# Editing a nanobody against a PilZ domain-containing protein

The target was a PilZ domain-containing protein from Methylobacteriaceae: MADWREAVSRGDRPARTPSPKRFRVMQQGRIVLGPEHLLPCIVRDLSPRGASLRLPRPTALPERFDLVIAGHELRTVAVQLRWQRADFAGVTFLPRD

The starting nanobody, numbered sequentially along its chain, was: QVQLQESGGGLVQPGGSLRLSCAASGSISRFVYMGWYRQPPGKQREWVATIFVDGSIVYADSVKGRFAISRDNAKNTVYLQMNDLKPEDTAVYYCNANDGRRDSWGQGTQVTVSS

All structures and binding effects here were computed rather than measured, and they may be mistaken.

Round 1. In the presence of Ile57→Tyr, in the binder's CDR2, predicted binding appeared enhanced. The starting design could not be placed on the target with confidence, whereas the variant could. Tyr57 itself only grazed target Arg30, so its own contact did little to explain the gain. The edit was kept, and the variant became the parent, the best design so far and the base for the next round.

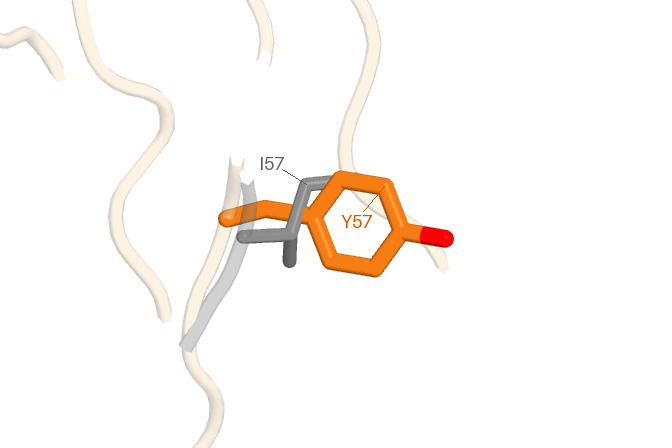
Ile57→Tyr, with the old side chain in gray and the new in orange; target residues, blue in these close-ups, are too distant to be drawn here. The close-ups each come from a single predicted structure, whose polar contacts are dashed; the discussion ignores those that don't recur across predictions.

Round 2. The Val32→Leu variant, edited in CDR1, looked like a far better binder than the parent in the prediction. The binder's valine had rested against the target's own Val32, and leucine, one carbon longer, also reached target Leu38. It probably covered this hydrophobic patch more fully. Elsewhere, binder Tyr37 gained a hydrogen bond to the backbone of target Leu74, while binder Tyr33 lost one to target Thr76 and binder Val58 left target Ala70. Leu32 was carried forward.

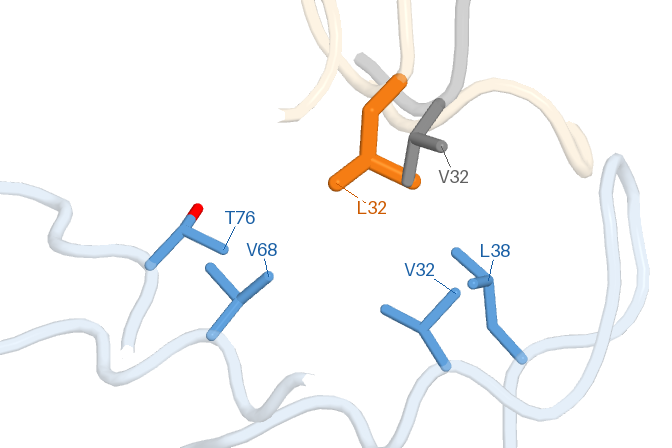
Val32→Leu in the binder, with target Val32, Leu38, Val68 and Thr76.

Round 3. Following Phe52→Trp in CDR2, predicted binding was sharply reduced. Phenylalanine had nestled among target Arg30, Leu38, Val68 and Leu74, but with tryptophan no reliable pose emerged. A site bounded so closely may have had no room for the larger double ring. Phe52 stayed.

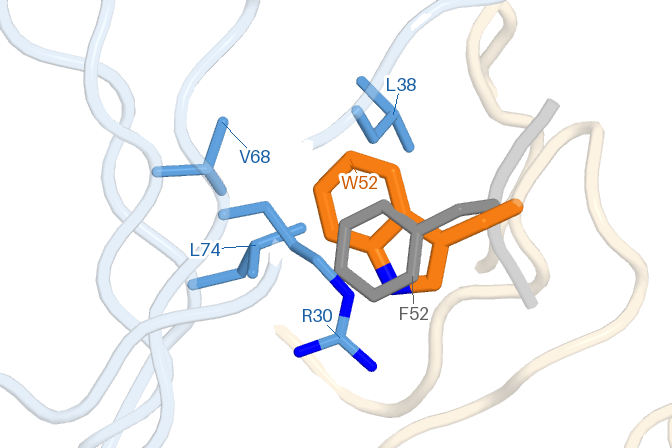
Phe52→Trp, with target Arg30, Leu38, Val68 and Leu74.

Round 4. With Arg101→Tyr in CDR3, binding dropped steeply, according to the model. The binder's arginine had sat near target Arg96, and tyrosine made only glancing contact with that residue. Separating two positive charges would ordinarily be expected to help, so these contacts did not account for the loss. The edit was dropped.

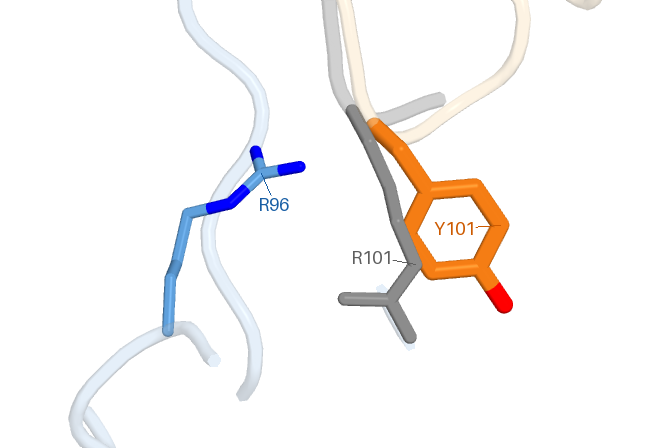
Arg101→Tyr, with target Arg96.

Round 5. The binder with Ser56→Gly, in CDR2, was predicted to be a weaker hit than the parent. Serine had formed a hydrogen bond to target Arg30, which glycine, having no side chain, merely brushed. Losing that bond was the likely cost, perhaps along with a floppier loop. Ser56 was retained.

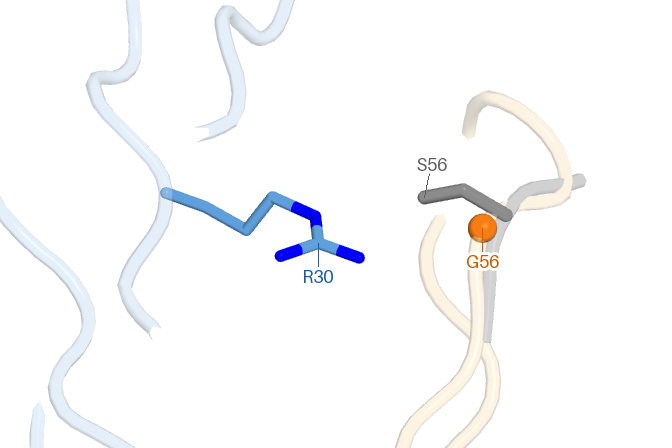
Ser56→Gly, with target Arg30.

Round 6. Swapping in Thr50→Gln, in CDR2, left a design predicted to bind more strongly. Both side chains lay against target Leu74, and the new contacts arose elsewhere. Binder Trp47 gained a hydrogen bond to the backbone of target Gly71, and the backbones of binder Tyr57 and Tyr59 bonded to target Arg30 and Gln28, respectively. The edit may therefore have helped by changing how the surrounding surface sat on the target. Gln50 joined the parent.

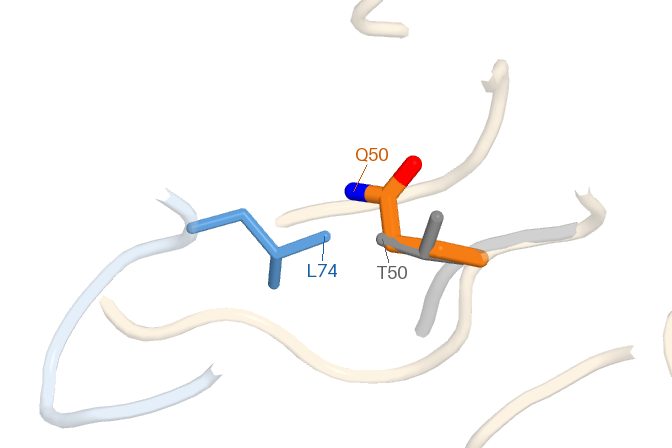
Thr50→Gln, with target Leu74.

Round 7. In the presence of Val53→Ile, in CDR2, predicted binding appeared essentially unaffected. Isoleucine leaned on target Glu36 as valine had, and its extra carbon found no new partner. The parent kept Val53.

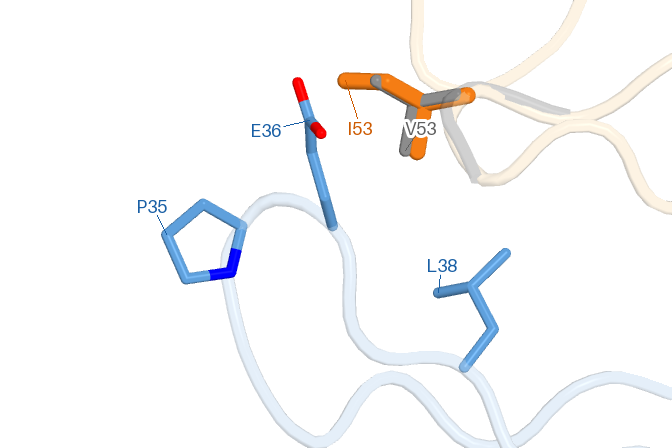
Val53→Ile, with target Pro35, Glu36 and Leu38.

Round 8. The Arg101→Thr variant looked, in the model, like a much worse binder than the parent. In this parent, Arg101 was still near target Arg96 but also formed a salt bridge with target Asp97. Threonine, short and uncharged, held no stable contact with the target, and the pose shifted. Together with round 4, this suggested that a positive side chain was useful here despite the like charge nearby. Arg101 stayed.

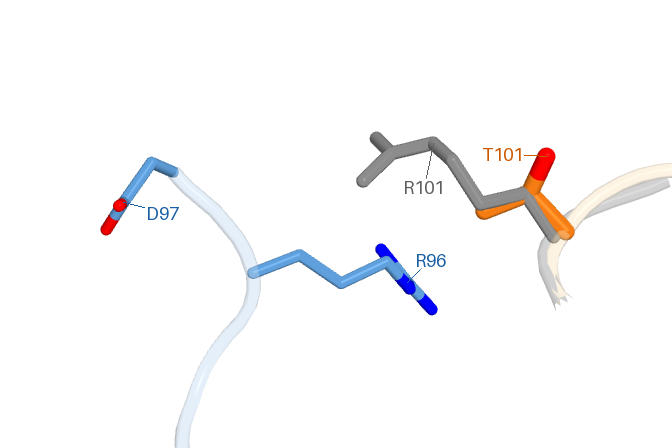
Arg101→Thr, with target Arg96 and Asp97.

Round 9. Following Tyr33→Val in CDR1, computed binding was greatly reduced. The tyrosine had lain against target Val68 and Leu74, and the valine variant could not be placed with confidence. Valine is hydrophobic too, but it probably lacked the reach to stand in for tyrosine. The edit was discarded.

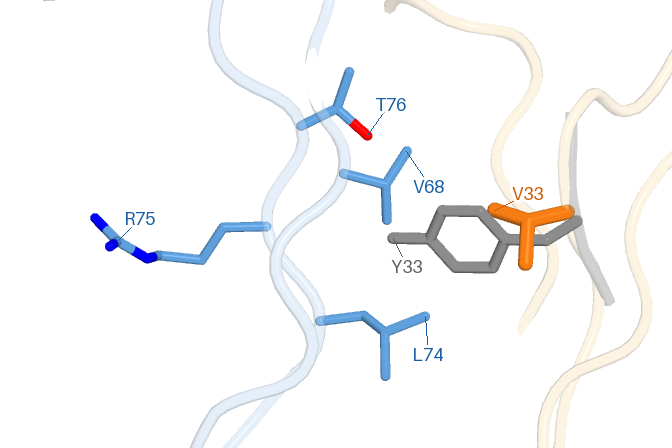
Tyr33→Val, with the variant laid onto the earlier design's pose, beside target Val68, Leu74, Arg75 and Thr76.

Round 10. With Tyr33→Phe and Val53→Ile together, binding fell steeply in the model. The parent had used Tyr33 against target Val68 and Leu74 and Val53 against target Glu36, but the variant had no dependable pose. Since Val53→Ile alone had been neutral in round 7, Tyr33→Phe was the likelier cause. Phenylalanine lacks only the hydroxyl, which hinted that this group mattered, although the parent showed no hydrogen bond from it to the target that would explain why. Neither edit was kept.

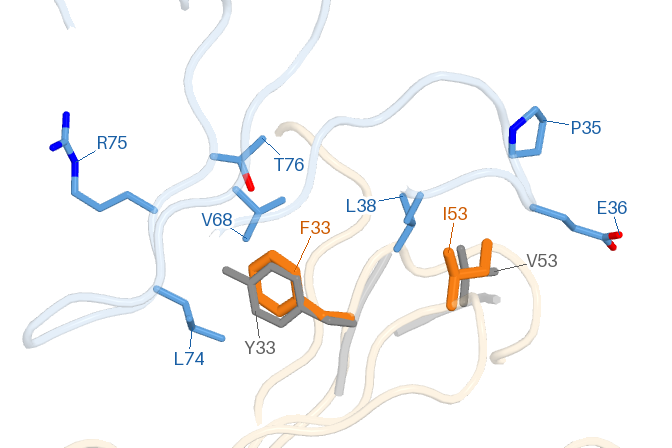
Tyr33→Phe and Val53→Ile, with target Pro35, Glu36, Leu38, Val68, Leu74, Arg75 and Thr76.

Round 11. The binder with Arg101→Lys was predicted to be a hit comparable to the parent. The salt bridge to target Asp97 gave way to a hydrogen bond from the backbone of Lys101 to target Arg96. That particular bridge thus seemed dispensable. What lysine shared with arginine, and tyrosine and threonine lacked, was a long, flexible, positively charged side chain. With nothing gained, Arg101 remained.

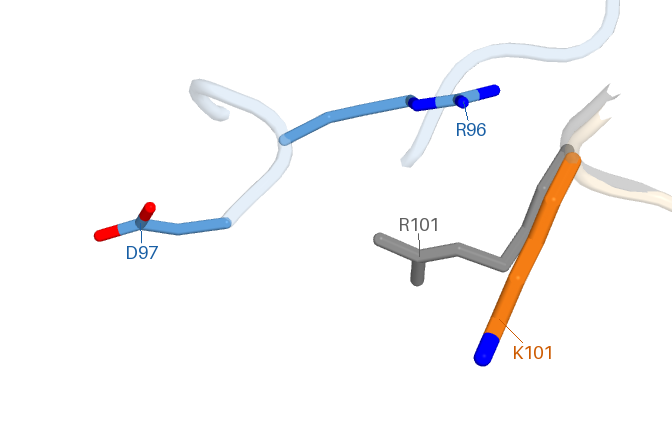
Arg101→Lys, with target Arg96 and Asp97.

Round 12. Swapping in Gln50→Ile left an equally good binder, by prediction. Isoleucine took over the contact with target Leu74. Binder Val53 gained packing against target Leu38, while the backbone of binder Tyr59 lost its hydrogen bond to target Gln28, and these changes may have offset each other. Position 50 apparently did not need glutamine's amide, but the parent kept Gln50.

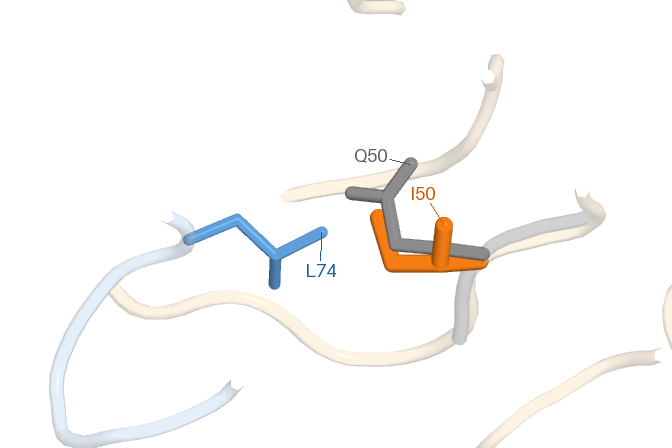
Gln50→Ile, with target Leu74.

Round 13. In the presence of Val53→Ile and Val58→Ile, both in CDR2, predicted binding appeared enhanced. Ile53 kept the contact with target Glu36 and added target Leu38, while Ile58 kept target Gln28 and added target Leu74. Each slightly longer side chain thus reached a leucine that the binder already used. Val53→Ile had made no difference alone, which pointed to Val58→Ile or to the combination, but Val58→Ile was not tested separately. Both edits were carried forward.

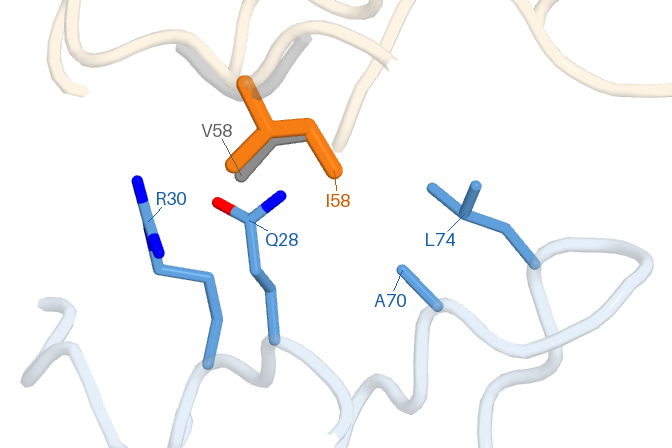
Val58→Ile, with target Gln28, Arg30, Ala70 and Leu74.

Round 14. The Ser56→Gln variant looked neither better nor worse than the parent in predicted binding. Glutamine preserved the hydrogen bond to target Arg30 and added one to the backbone of target Leu38. Binder Asp54 also bonded to that backbone and settled against target Glu36. These additions brought no net gain, possibly because exposed polar groups give up bonds to water when they pair. Read with round 5, the result suggested that the bond to Arg30 was what counted. Ser56 stayed.

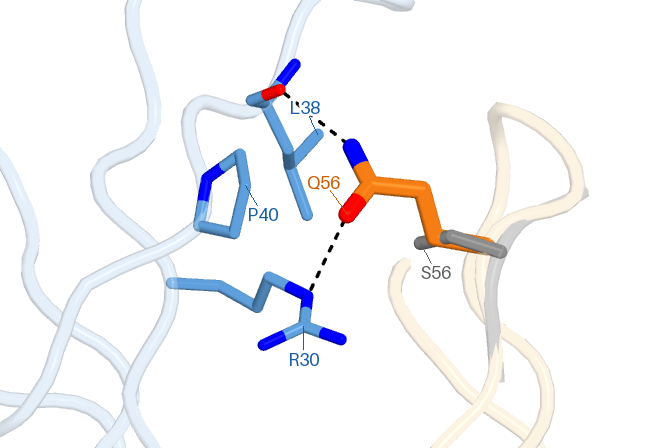
Ser56→Gln, with target Arg30, Leu38 and Pro40.

Round 15. Following Leu32→Val and Ile58→Ser, modelled binding was severely reduced. Binder Leu32 had covered target Val32 and Leu38, and binder Ile58 had met target Gln28 and Leu74. With both shortened, and one made polar, no trustworthy pose remained. Lost hydrophobic packing was a plausible reason, but this round could not divide the effect between the edits. Both were rejected.

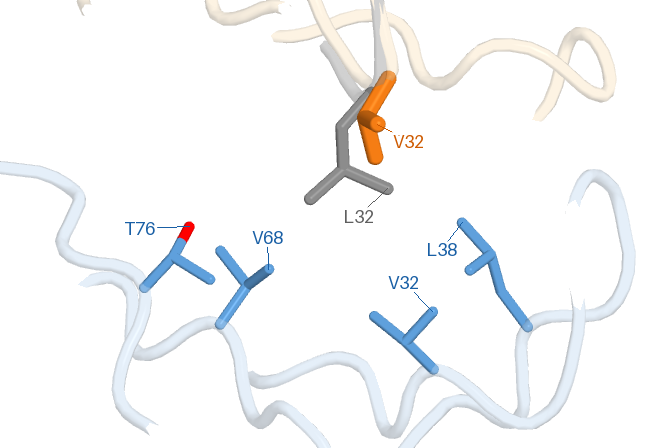
Leu32→Val in the binder, with the variant laid onto the earlier design's pose, beside target Val32, Leu38, Val68 and Thr76.

Round 16. With Leu32→Val alone, binding again dropped sharply, according to the model. The binder's valine no longer reached target Leu38 and only skimmed target Val32 and Val68, and the backbone of binder Tyr59 lost its bond to target Gln28. New contacts did not compensate: binder Tyr33 bonded to the backbone of target Leu74, binder Phe52 packed against that leucine, and binder Arg45 formed a salt bridge with target Glu73. This mirrored round 2 and showed that the edit sufficed for a large predicted loss, leaving the effect of Ile58→Ser unknown. Leu32 stayed.

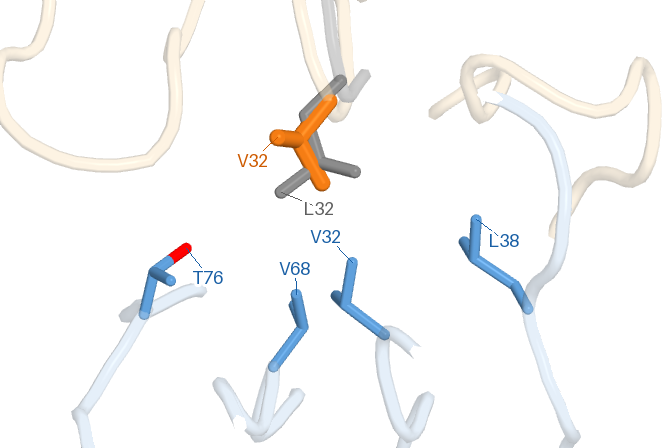
Leu32→Val in the binder, with target Val32, Leu38, Val68 and Thr76.

Round 17. The binder with Ile53→Tyr was predicted to be a weaker hit than the parent. Tyrosine kept the contacts with target Glu36 and Leu38, added target Pro35, and formed a hydrogen bond to the backbone of target Gly34. However, binder Leu32 lost its hold on target Leu38. The bulky ring may have won contacts at the edge of the site by disturbing a more valuable one. Ile53 was retained.

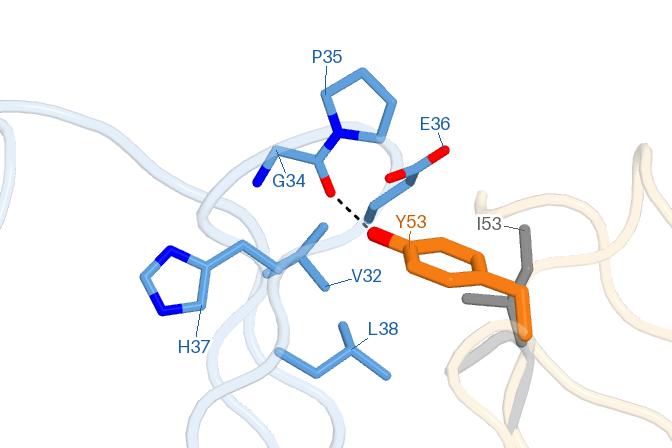
Ile53→Tyr, with target Val32, Gly34, Pro35, Glu36, His37 and Leu38.

Round 18. Swapping in Tyr33→Thr left a far weaker predicted binder. Where tyrosine had packed against target Val68 and Leu74, threonine scarcely reached Leu74. In the framework, binder Gln44 lost its hydrogen bond to target His72, and binder Trp47 came to rest on that histidine. Neither a small hydroxyl-bearing residue, valine nor, apparently, phenylalanine had replaced tyrosine, suggesting that ring and hydroxyl were needed together. Tyr33 stayed.

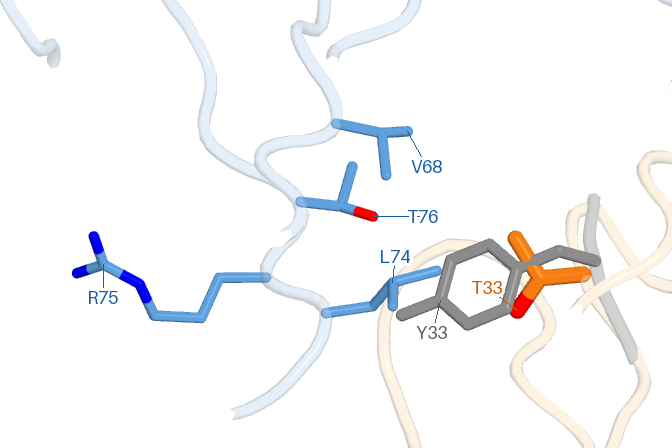
Tyr33→Thr, with target Val68, Leu74, Arg75 and Thr76.

Round 19. In the presence of Tyr57→Arg, predicted binding appeared about unchanged. The backbone of Tyr57 had bonded to target Arg30, which Arg57 touched only lightly. Again binder Gln44 lost its bond to target His72 while binder Trp47 gained packing there. Since this exchange also occurred without a penalty, it probably did not explain the loss in round 18. The parent kept Tyr57.

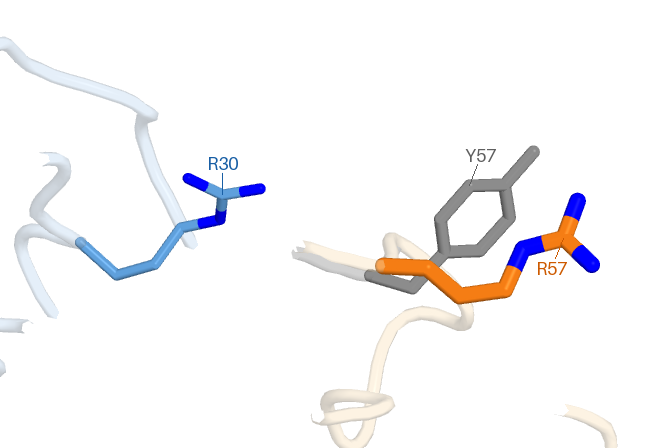
Tyr57→Arg, with target Arg30.

The best design overall came from round 13 and carried Val32→Leu, Thr50→Gln, Val53→Ile, Ile57→Tyr and Val58→Ile. It had a confidently modelled interface and was predicted to bind far better than the start.

Its sequence was: QVQLQESGGGLVQPGGSLRLSCAASGSISRFLYMGWYRQPPGKQREWVAQIFIDGSYIYADSVKGRFAISRDNAKNTVYLQMNDLKPEDTAVYYCNANDGRRDSWGQGTQVTVSS

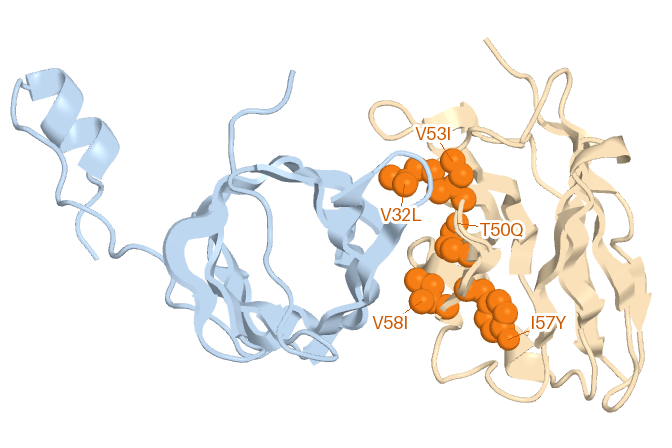
The whole final complex, with the target in pale blue, the binder in pale orange and the side chains that differ from the start as orange spheres.

The predictions favored a binder that closely covered the hydrophobic surface formed by target Val32, Leu38, Val68 and Leu74. Binder positions 32, 33 and 52 appeared to carry this patch, preferring leucine, tyrosine and phenylalanine, respectively. Isoleucines at 53 and 58, adopted as a pair, extended the cover, and position 50 accepted glutamine or isoleucine against target Leu74.

Around that core, the predictions favored a side chain at binder position 56 that could hydrogen-bond to target Arg30, and arginine or lysine at 101, although Arg101 was not among the final modelled contacts. The backbones of binder Tyr57 and Tyr59 bonded to target Arg30 and Gln28, and position 57 also tolerated arginine. Framework residues Tyr37, Gln44, Arg45 and Trp47 held the target from Ala70 to Leu74, but were never edited.

The predictions argued against shortening binder position 32, replacing Tyr33, enlarging 52 to tryptophan or 53 to tyrosine, putting glycine at 56, or removing the positive charge at 101. Added contacts at the rim did not help when they came at the expense of the hydrophobic core.